# Interface swaps in a minibinder against MobC

The target is the bacterial mobilization protein MobC from Chromatiaceae.

Target sequence: MASPRICLRIPERLCRLIDARRGGTTLSAWLRDAASHRVTSEVGLGHELIASLAEHNRQLRGLGINLNQLAHAANEGRPVAVNQKMLADIRASLRETRTLLAEIKERLPE

Starting binder sequence: SLEKALKEHKKLMKFLYKLVQNNPPKDPKDAKILKEIKKSFKEIDKQHKELLKKLKKLKDDDDDDD

Backbone model:
């Protein structure tokens, strides 16, 4: 199926503002990115999933702080290893991730 | 945005995977859970690639339609 072609007029002042912000991207690419962002943000279930993913990322950063202390000790030559509690926490986080990403995939347009 | 959250999550997953690989558990009793963890990281990497590709398709209108 061929992609539809759309023609539109952009007020000159707005066009100049876009030109100043798009950097090396083309106007068409910039507009497609903006439209894609608007579409994915305006899906009501997408707002809840984005919030869930953001909260999950905050939890992962906390886990990463604990593991980063382990990485710093290893770089200094101290004997360290991920313990059983950390492994269980990682496994639980990965299970939640897989469920969340699968749900996001199901709700994105084809 | 969804794309921003997914890209951040991907970076966190790569960081965590690297930490586990560089600091493997010493207790052989943990070998099974480590294997499960490594498999899950690989599946999640696949899921990230699929999702980011779908988001890119929403933005791209390339020559494949000719």
């Amino acid at each position: 199926m061929a992609s539809p072609r759309i023609c539109l007029r952009i007020p000159e002042r707005l066009c100049r503002l876009i030109d100043a912000r798009r950097g090396g991207t083309t106007l068409s690419a910039w507009l497609r990115d903006a439209a894609s962002h608007r579409v994915t943000s305006e899906v009501g279930l997408g707002h809840e999933l984005i919030a869930s993913l953001a909260e999950h990322n905050r939890q992962l950063r906390g886990l990463g702080i604990n593991l980063n202390q382990l990485a710093h000790a290893a770089n200094e030559g101290r004997p360290v290893a991920v313990n059983q509690k950390m492994l269980a926490d990682i496994r639980a986080s990965l299970r939640e991730t897989r469920t969340l990403l699968a749900e996001i995939k199901e709700r994105l347009p084809e | 945005s969804l794309e921003k959250a997914l890209k951040e999550h991907k970076k966190l997953m790569k960081f965590l995977y690297k930490l586990v690989q560089n600091n493997p558990p010493k207790d052989p009793k943990d070998a099974k859970i480590l294997k499960e963890i490594k498999k899950s990281f690989k599946e999640i990497d696949k899921q990230h690639k699929e999702l980011l590709k779908k988001l890119k398709k929403l933005k791209d209108d390339d020559d494949d339609d000719d």

Every structure and binding outcome described here is a computational prediction, not a measurement.

## Helix 1 and its neighbours in the loop and helix 2

The first variant is A5N/P25I. Binder Ala5 rests on target Leu53 and makes a backbone hydrogen bond to Asn57, while Pro25 touches target Leu87. Predicted binding is essentially unchanged, so the starting design remains the baseline. Asn5 adds target Ala54, but Ile25 only grazes target Val82, and these small shifts may cancel.

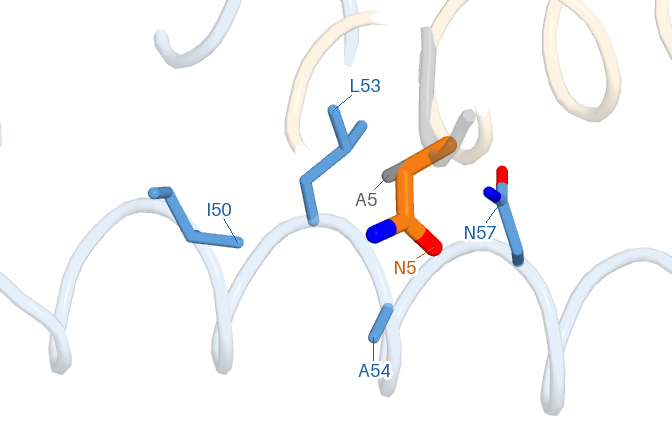
A5N near target Leu53, Ala54 and Asn57, with the old side chain gray, the new one orange and target residues blue. The close-ups each come from a single predicted structure, whose polar contacts are dashed; the text follows the consensus of the predictions, so the two can differ.

L2F/E50T replaces binder Leu2, which touches target Ile50 and Ile104, and Glu50, which forms a salt bridge with target Lys105. The modelled interaction stays about the same, and neither swap is kept. Phe2 also reaches target Leu45 and Leu53, perhaps offsetting the lost charge pair.

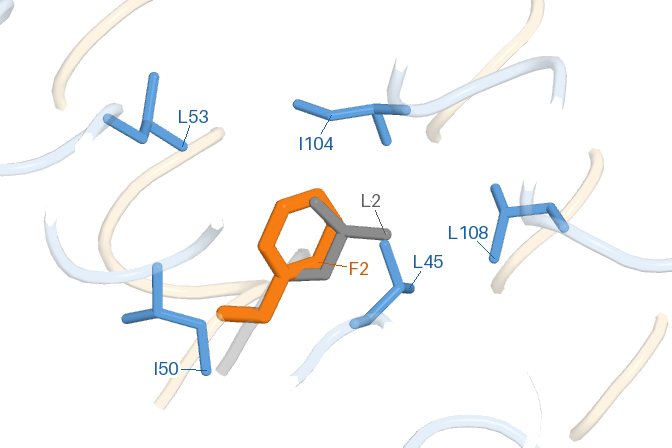
L2F among target Leu45, Ile50, Leu53 and Ile104.

E36Y/F41D alters binder Glu36, paired with target Arg91, and Phe41, which lies against target Ile90 and Leu94. This variant is expected to be a far weaker binder and is dropped. No reliable pose emerges, so its contacts are unknown. Placing a carboxylate against hydrophobic residues is a plausible cost, as is removing the salt bridge.

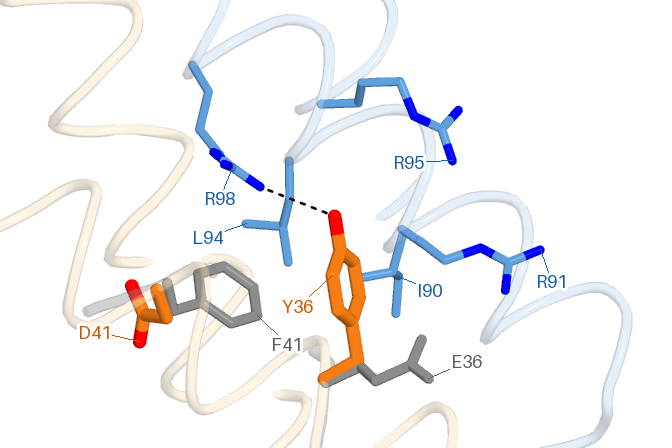
E36Y/F41D with target Ile90, Arg91 and Leu94.

In H9K/K59M, binder His9 starts against target Leu53 and Asn57, hydrogen-bonded to Thr97, and Lys59 contacts target Asp33 and Ser36. The pair is predicted to impair binding and is discarded. Lys9 hydrogen-bonds to target His56 and Asn57 instead, and Met59 loses the Asp33 salt bridge. Either that loss or partial burial of the new charge could be responsible.

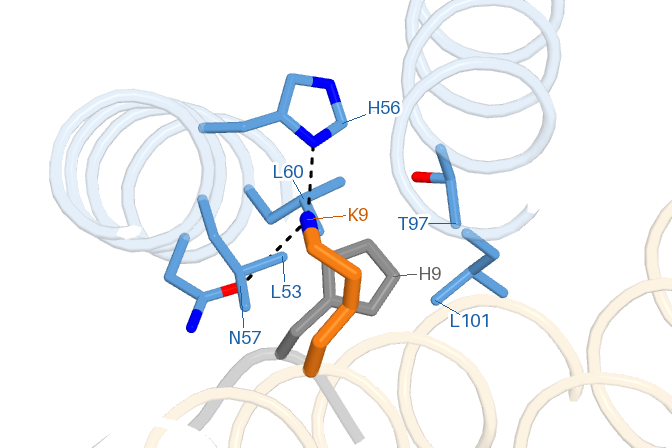
H9K beside target His56, Asn57 and Thr97.

## The interface around the binder's connecting loop

L16I/D30H changes binder Leu16, on target Leu67, and Asp30, on target Leu87. The modelled interaction gets stronger, and this variant becomes the baseline. Ile16 adds target Leu60, His30 adds target Gln84, and binder Glu43 pairs with target Arg98. Removing a negative charge beside a leucine may help, although the two swaps are not separated.

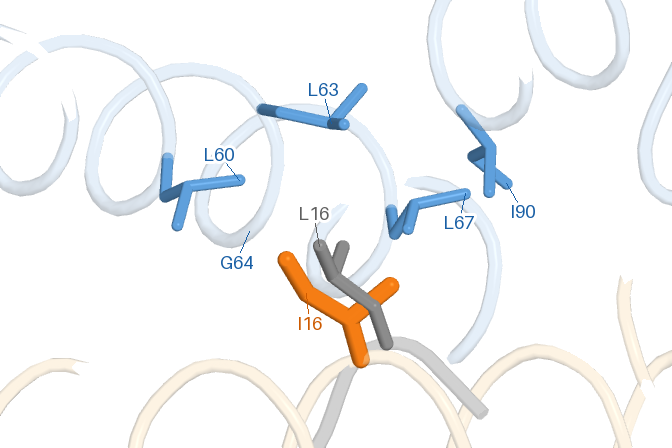
L16I near target Leu60, Leu63 and Leu67.

H30L/E43K exchanges binder His30, against target Gln84 and Leu87, and Glu43, the partner of target Arg98. Expected affinity hardly moves, and the baseline stands. Leu30 keeps both contacts, while Lys43 brings a like charge close to Arg98. That salt bridge therefore seems dispensable, unless the leucine compensates.

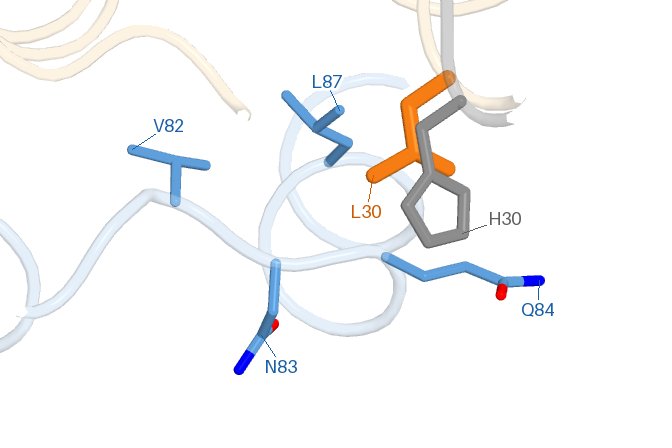
H30L beside target Gln84 and Leu87.

L12A/S40R replaces binder Leu12, which spans target Asn57, Leu60 and Arg61, and Ser40, which touches target Leu94. The swaps are expected to reduce affinity and are not retained. Ala12 reaches only Leu60, and Arg40 sits near target Arg98. Lost packing and charge repulsion could both contribute.

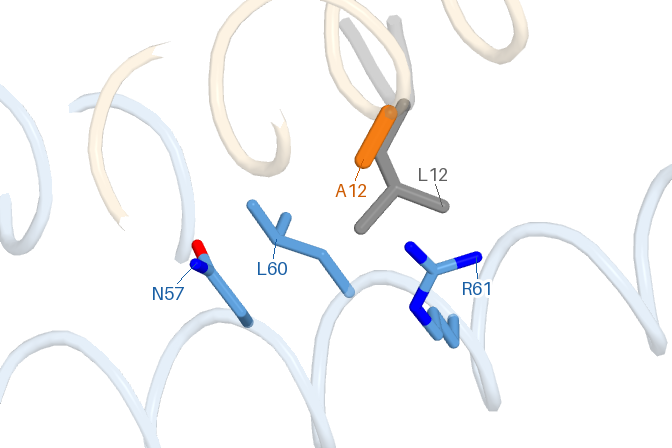
L12A with target Asn57, Leu60 and Arg61.

F15W/N23L alters binder Phe15, lying over target Gly64 and Asn68, and Asn23, which touches target Ala71 and shares a backbone hydrogen bond with Val82. The pair is predicted to improve binding and is carried forward. Trp15 covers target Gly64 and Ile65, Leu23 meets target Val82, and binder Pro24 gains target Val80 and Val82. Glycine leaves room for a broad ring, and the added nonpolar contact at the loop may also help.

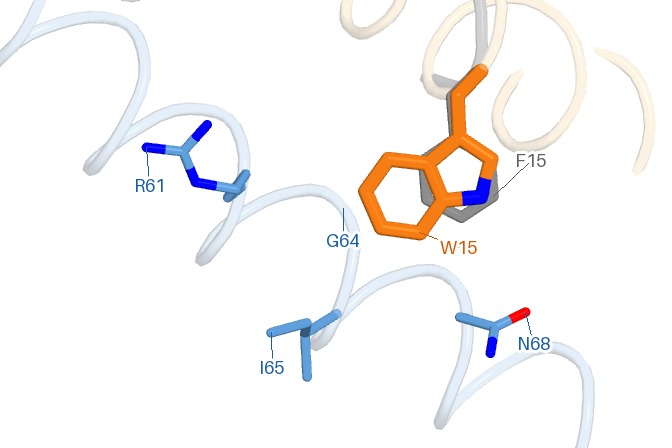
F15W near target Gly64, Ile65 and Asn68, with the old binder laid onto the new pose.

I33V/D64N shortens binder Ile33, against target Leu87 and Arg91, and neutralizes Asp64, which has no persistent target contact. Modelled binding is much the same, leaving the baseline in place. Val33 keeps both partners and Asn64 stays unengaged, which probably explains the tolerance.

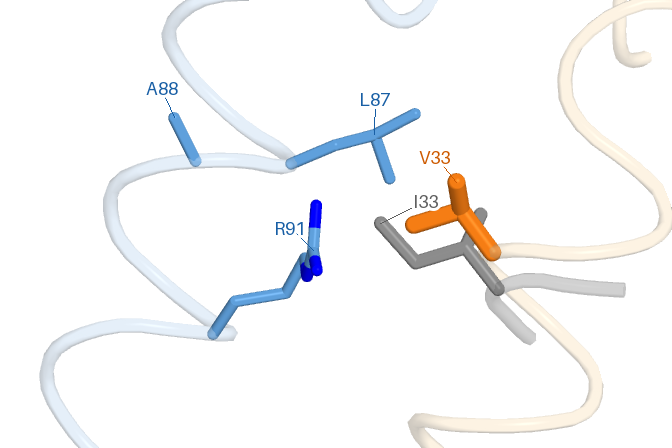
I33V beside target Leu87, Ala88 and Arg91.

## The centre of helix 1

M13F/I16M changes binder Met13, between target Leu60 and Leu94, and Ile16, now on target Leu60 and Gly64. The modelled interaction gets weaker, and the variant is set aside. Phe13 adds target Thr97 and Met16 reaches target Leu63, but binder Pro24, His30 and Ile37 each lose contact with a partner. The new shapes may push neighbouring parts out of position.

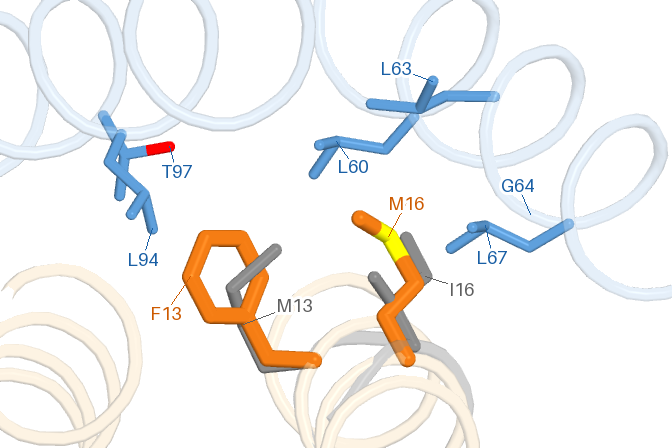
M13F/I16M among target Leu60, Leu63, Leu94 and Thr97.

L12E/H30L replaces binder Leu12, here on target Asn57 and Arg61, and His30, on target Asn83 and Leu87. A weaker binder is expected, so the baseline holds. Glu12 forms a salt bridge with Arg61 while binder Glu8 loses its own, and Leu30 touches target Val82, Gln84 and Leu87. Since H30L was tolerated earlier, losing the nonpolar side chain at position 12 is the likelier cause.

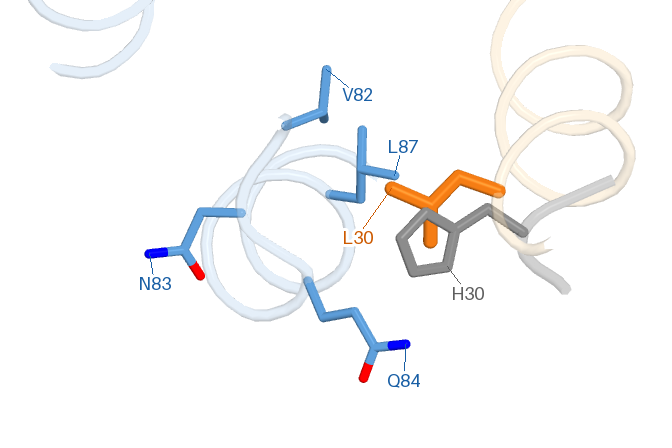
H30L with target Val82, Asn83, Gln84 and Leu87.

H9M/H48Q removes binder His9, with its contacts to target Leu53, Asn57 and Thr97, and His48, which only brushes target Leu101. Together the swaps are expected to enhance affinity, and both enter the baseline. Met9 lies against Leu53, Thr97 and Leu101, and Gln48 also settles on Leu101. Closer packing by flexible, uncharged side chains may outweigh the lost hydrogen bond to Thr97.

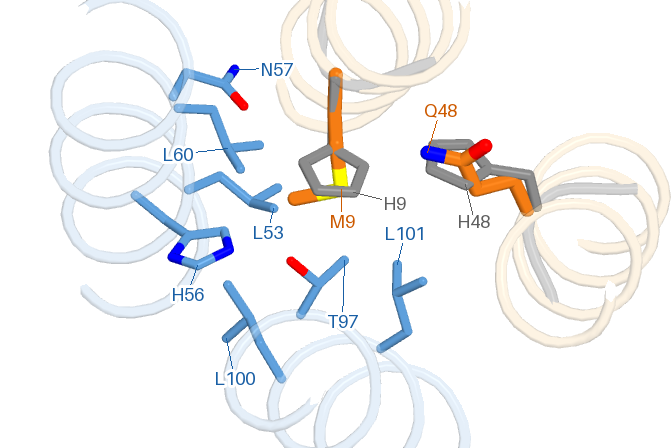
H9M/H48Q near target Leu53, Thr97 and Leu101.

## The face of helix 2

F41I/L58A trims binder Phe41, on target Leu94, and Leu58, on target Pro109. This is predicted to impair binding, and neither swap is kept. Ile41 still touches Leu94, but Ala58 makes no lasting contact, and binder Met13 and Ile16 lose some packing. Reduced hydrophobic bulk at either site could account for the result.

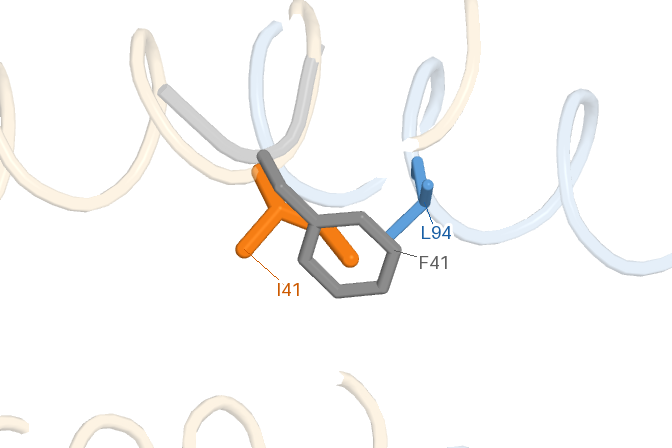
F41I beside target Leu94.

S40D/L51Y changes binder Ser40, next to target Leu94, and Leu51, against target Leu101, Ile104 and Lys105. No clear change in affinity is predicted, and the baseline stays. Asp40 pairs with target Arg98 and Tyr51 extends to target Leu108. Packing lost at binder Leu6, Met13 and Ile33 may balance these gains.

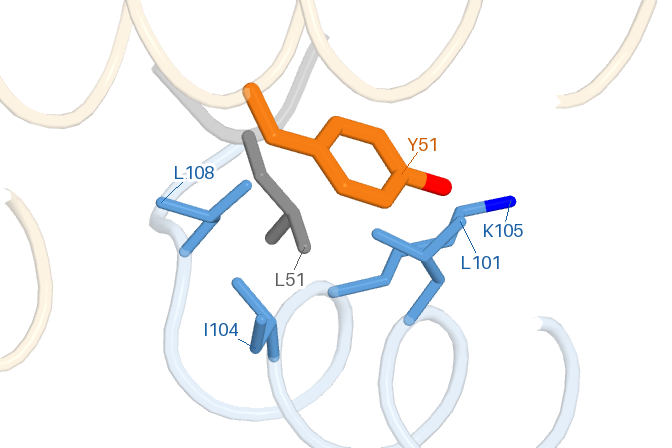
L51Y among target Leu101, Ile104, Lys105 and Leu108.

F41W/K54I replaces binder Phe41, on target Leu94, and Lys54, which touches target Leu108 and hydrogen-bonds to the Pro109 backbone. The modelled interaction weakens, and the pair is dropped. Trp41 has no stable target contact, while Ile54 keeps Leu108 but loses the hydrogen bond. A poorly fitting ring, the missing bond or both may be responsible.

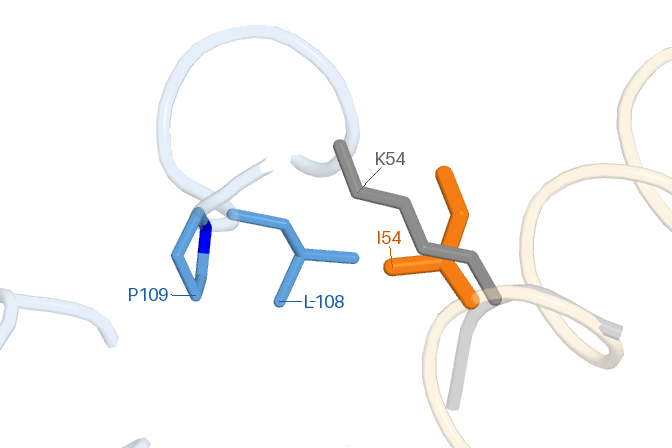
K54I near target Leu108 and Pro109, with the old binder laid onto the new pose.

## Contacts around target Leu60, Leu87 and Leu101

M9Q/I33T puts polar residues in place of binder Met9, on target Leu53, Thr97 and Leu101, and Ile33, on target Leu87 and Arg91. Predicted binding is comparable, and the baseline is retained. Gln9 touches target Leu60 and hydrogen-bonds to Asn57, while Thr33 keeps only Leu87. The new bond may compensate for lost packing.

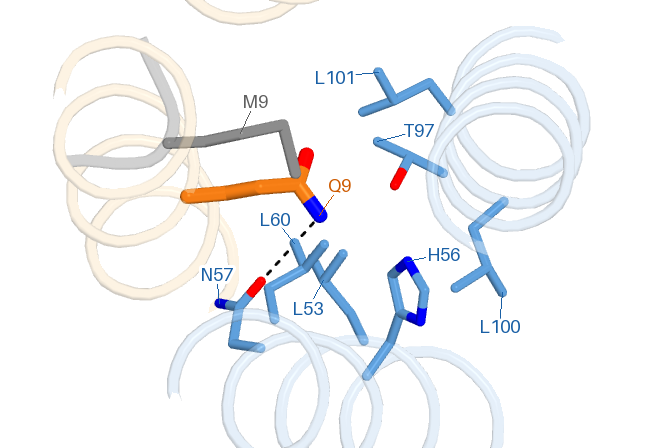
M9Q with target Leu53, Asn57, Leu60 and Thr97.

I16L/I33L changes the branching of binder Ile16, on target Leu60 and Leu63, and Ile33, on target Leu87 and Arg91. The variant is expected to bind about as well and is not adopted. Both leucines keep the same partners. Tolerance of Leu16 suggests that D30H mattered more in the earlier pair, though the surrounding sequence now differs.

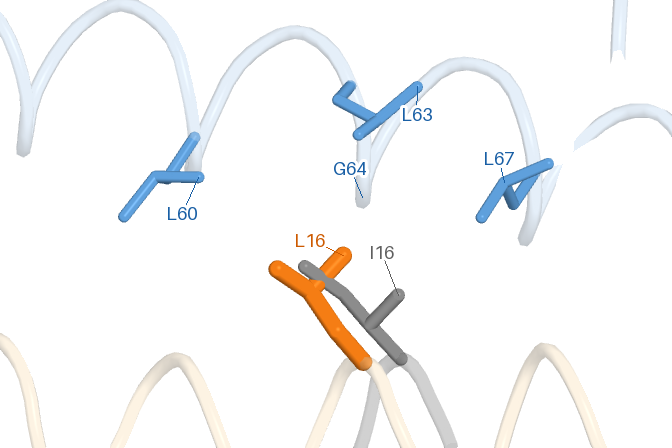
I16L near target Leu60, Leu63 and Leu67.

M9Q/Q47E alters binder Met9, against target Leu53, Thr97 and Leu101, and Gln47, which touches target Leu101 and hydrogen-bonds to the Arg98 backbone. The modelled interaction holds steady, as does the baseline. Gln9 again bonds to target Asn57, and Glu47 forms a salt bridge with Arg98, apparently an even exchange.

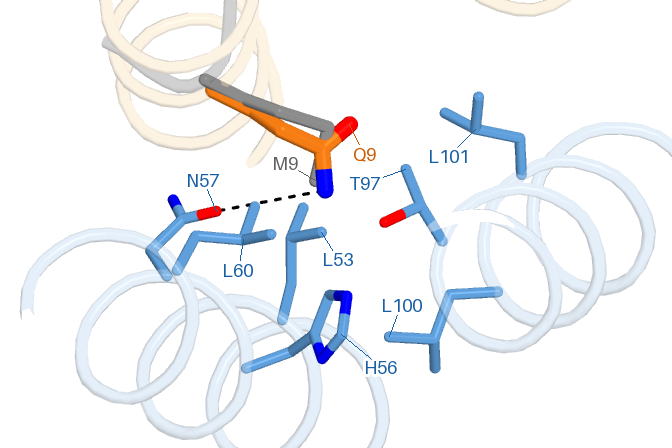
M9Q beside target Leu53, Asn57 and Leu101.

## The whole interface

The best design carries H9M/F15W/L16I/N23L/D30H/H48Q and is expected to be a far stronger binder than the starting design.

Final binder sequence: SLEKALKEMKKLMKWIYKLVQNLPPKDPKHAKILKEIKKSFKEIDKQQKELLKKLKKLKDDDDDDD

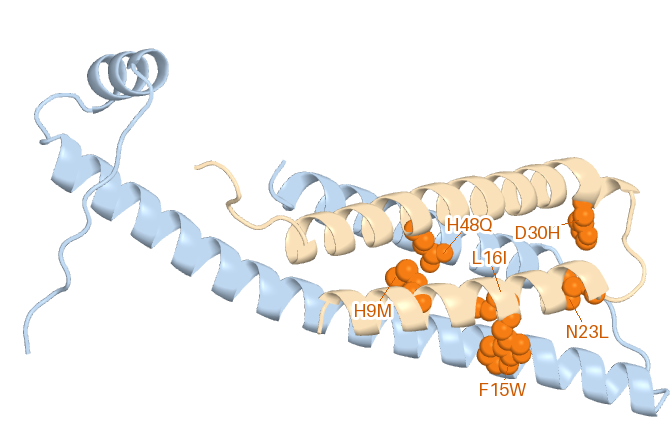
The final complex, with the target pale blue, the binder pale orange and side chains that differ from the start as orange spheres.

The predictions favor a largely nonpolar binder face covering target Leu53, Leu60, Leu87, Leu94 and Leu101. Because every swap came in a pair, preferences at single positions are inferences.

On binder helix 1, they favor an uncharged, flexible residue at position 9 (methionine or glutamine), leucine at 12, methionine at 13, and isoleucine or leucine at 16. Tryptophan at 15, over target Gly64, is favored together with leucine at loop position 23, against target Val82.

On helix 2, they favor histidine or leucine over aspartate at 30, and keeping Phe41, Lys54 and Leu58. Binder Ile37 and Ile44 also pack centrally but were never varied. Position 33 accepts valine, threonine or leucine, and positions 2 and 51 accept aromatic rings with no evident benefit.

The swaps to avoid are those that accompany weaker predicted binding: lysine at 9 with methionine at 59, alanine or glutamate at 12, phenylalanine at 13 with methionine at 16, arginine at 40 beside target Arg98, and aspartate, isoleucine or tryptophan at 41. A new salt bridge or an extra contact does not reliably raise predicted affinity, particularly when existing contacts are lost in exchange.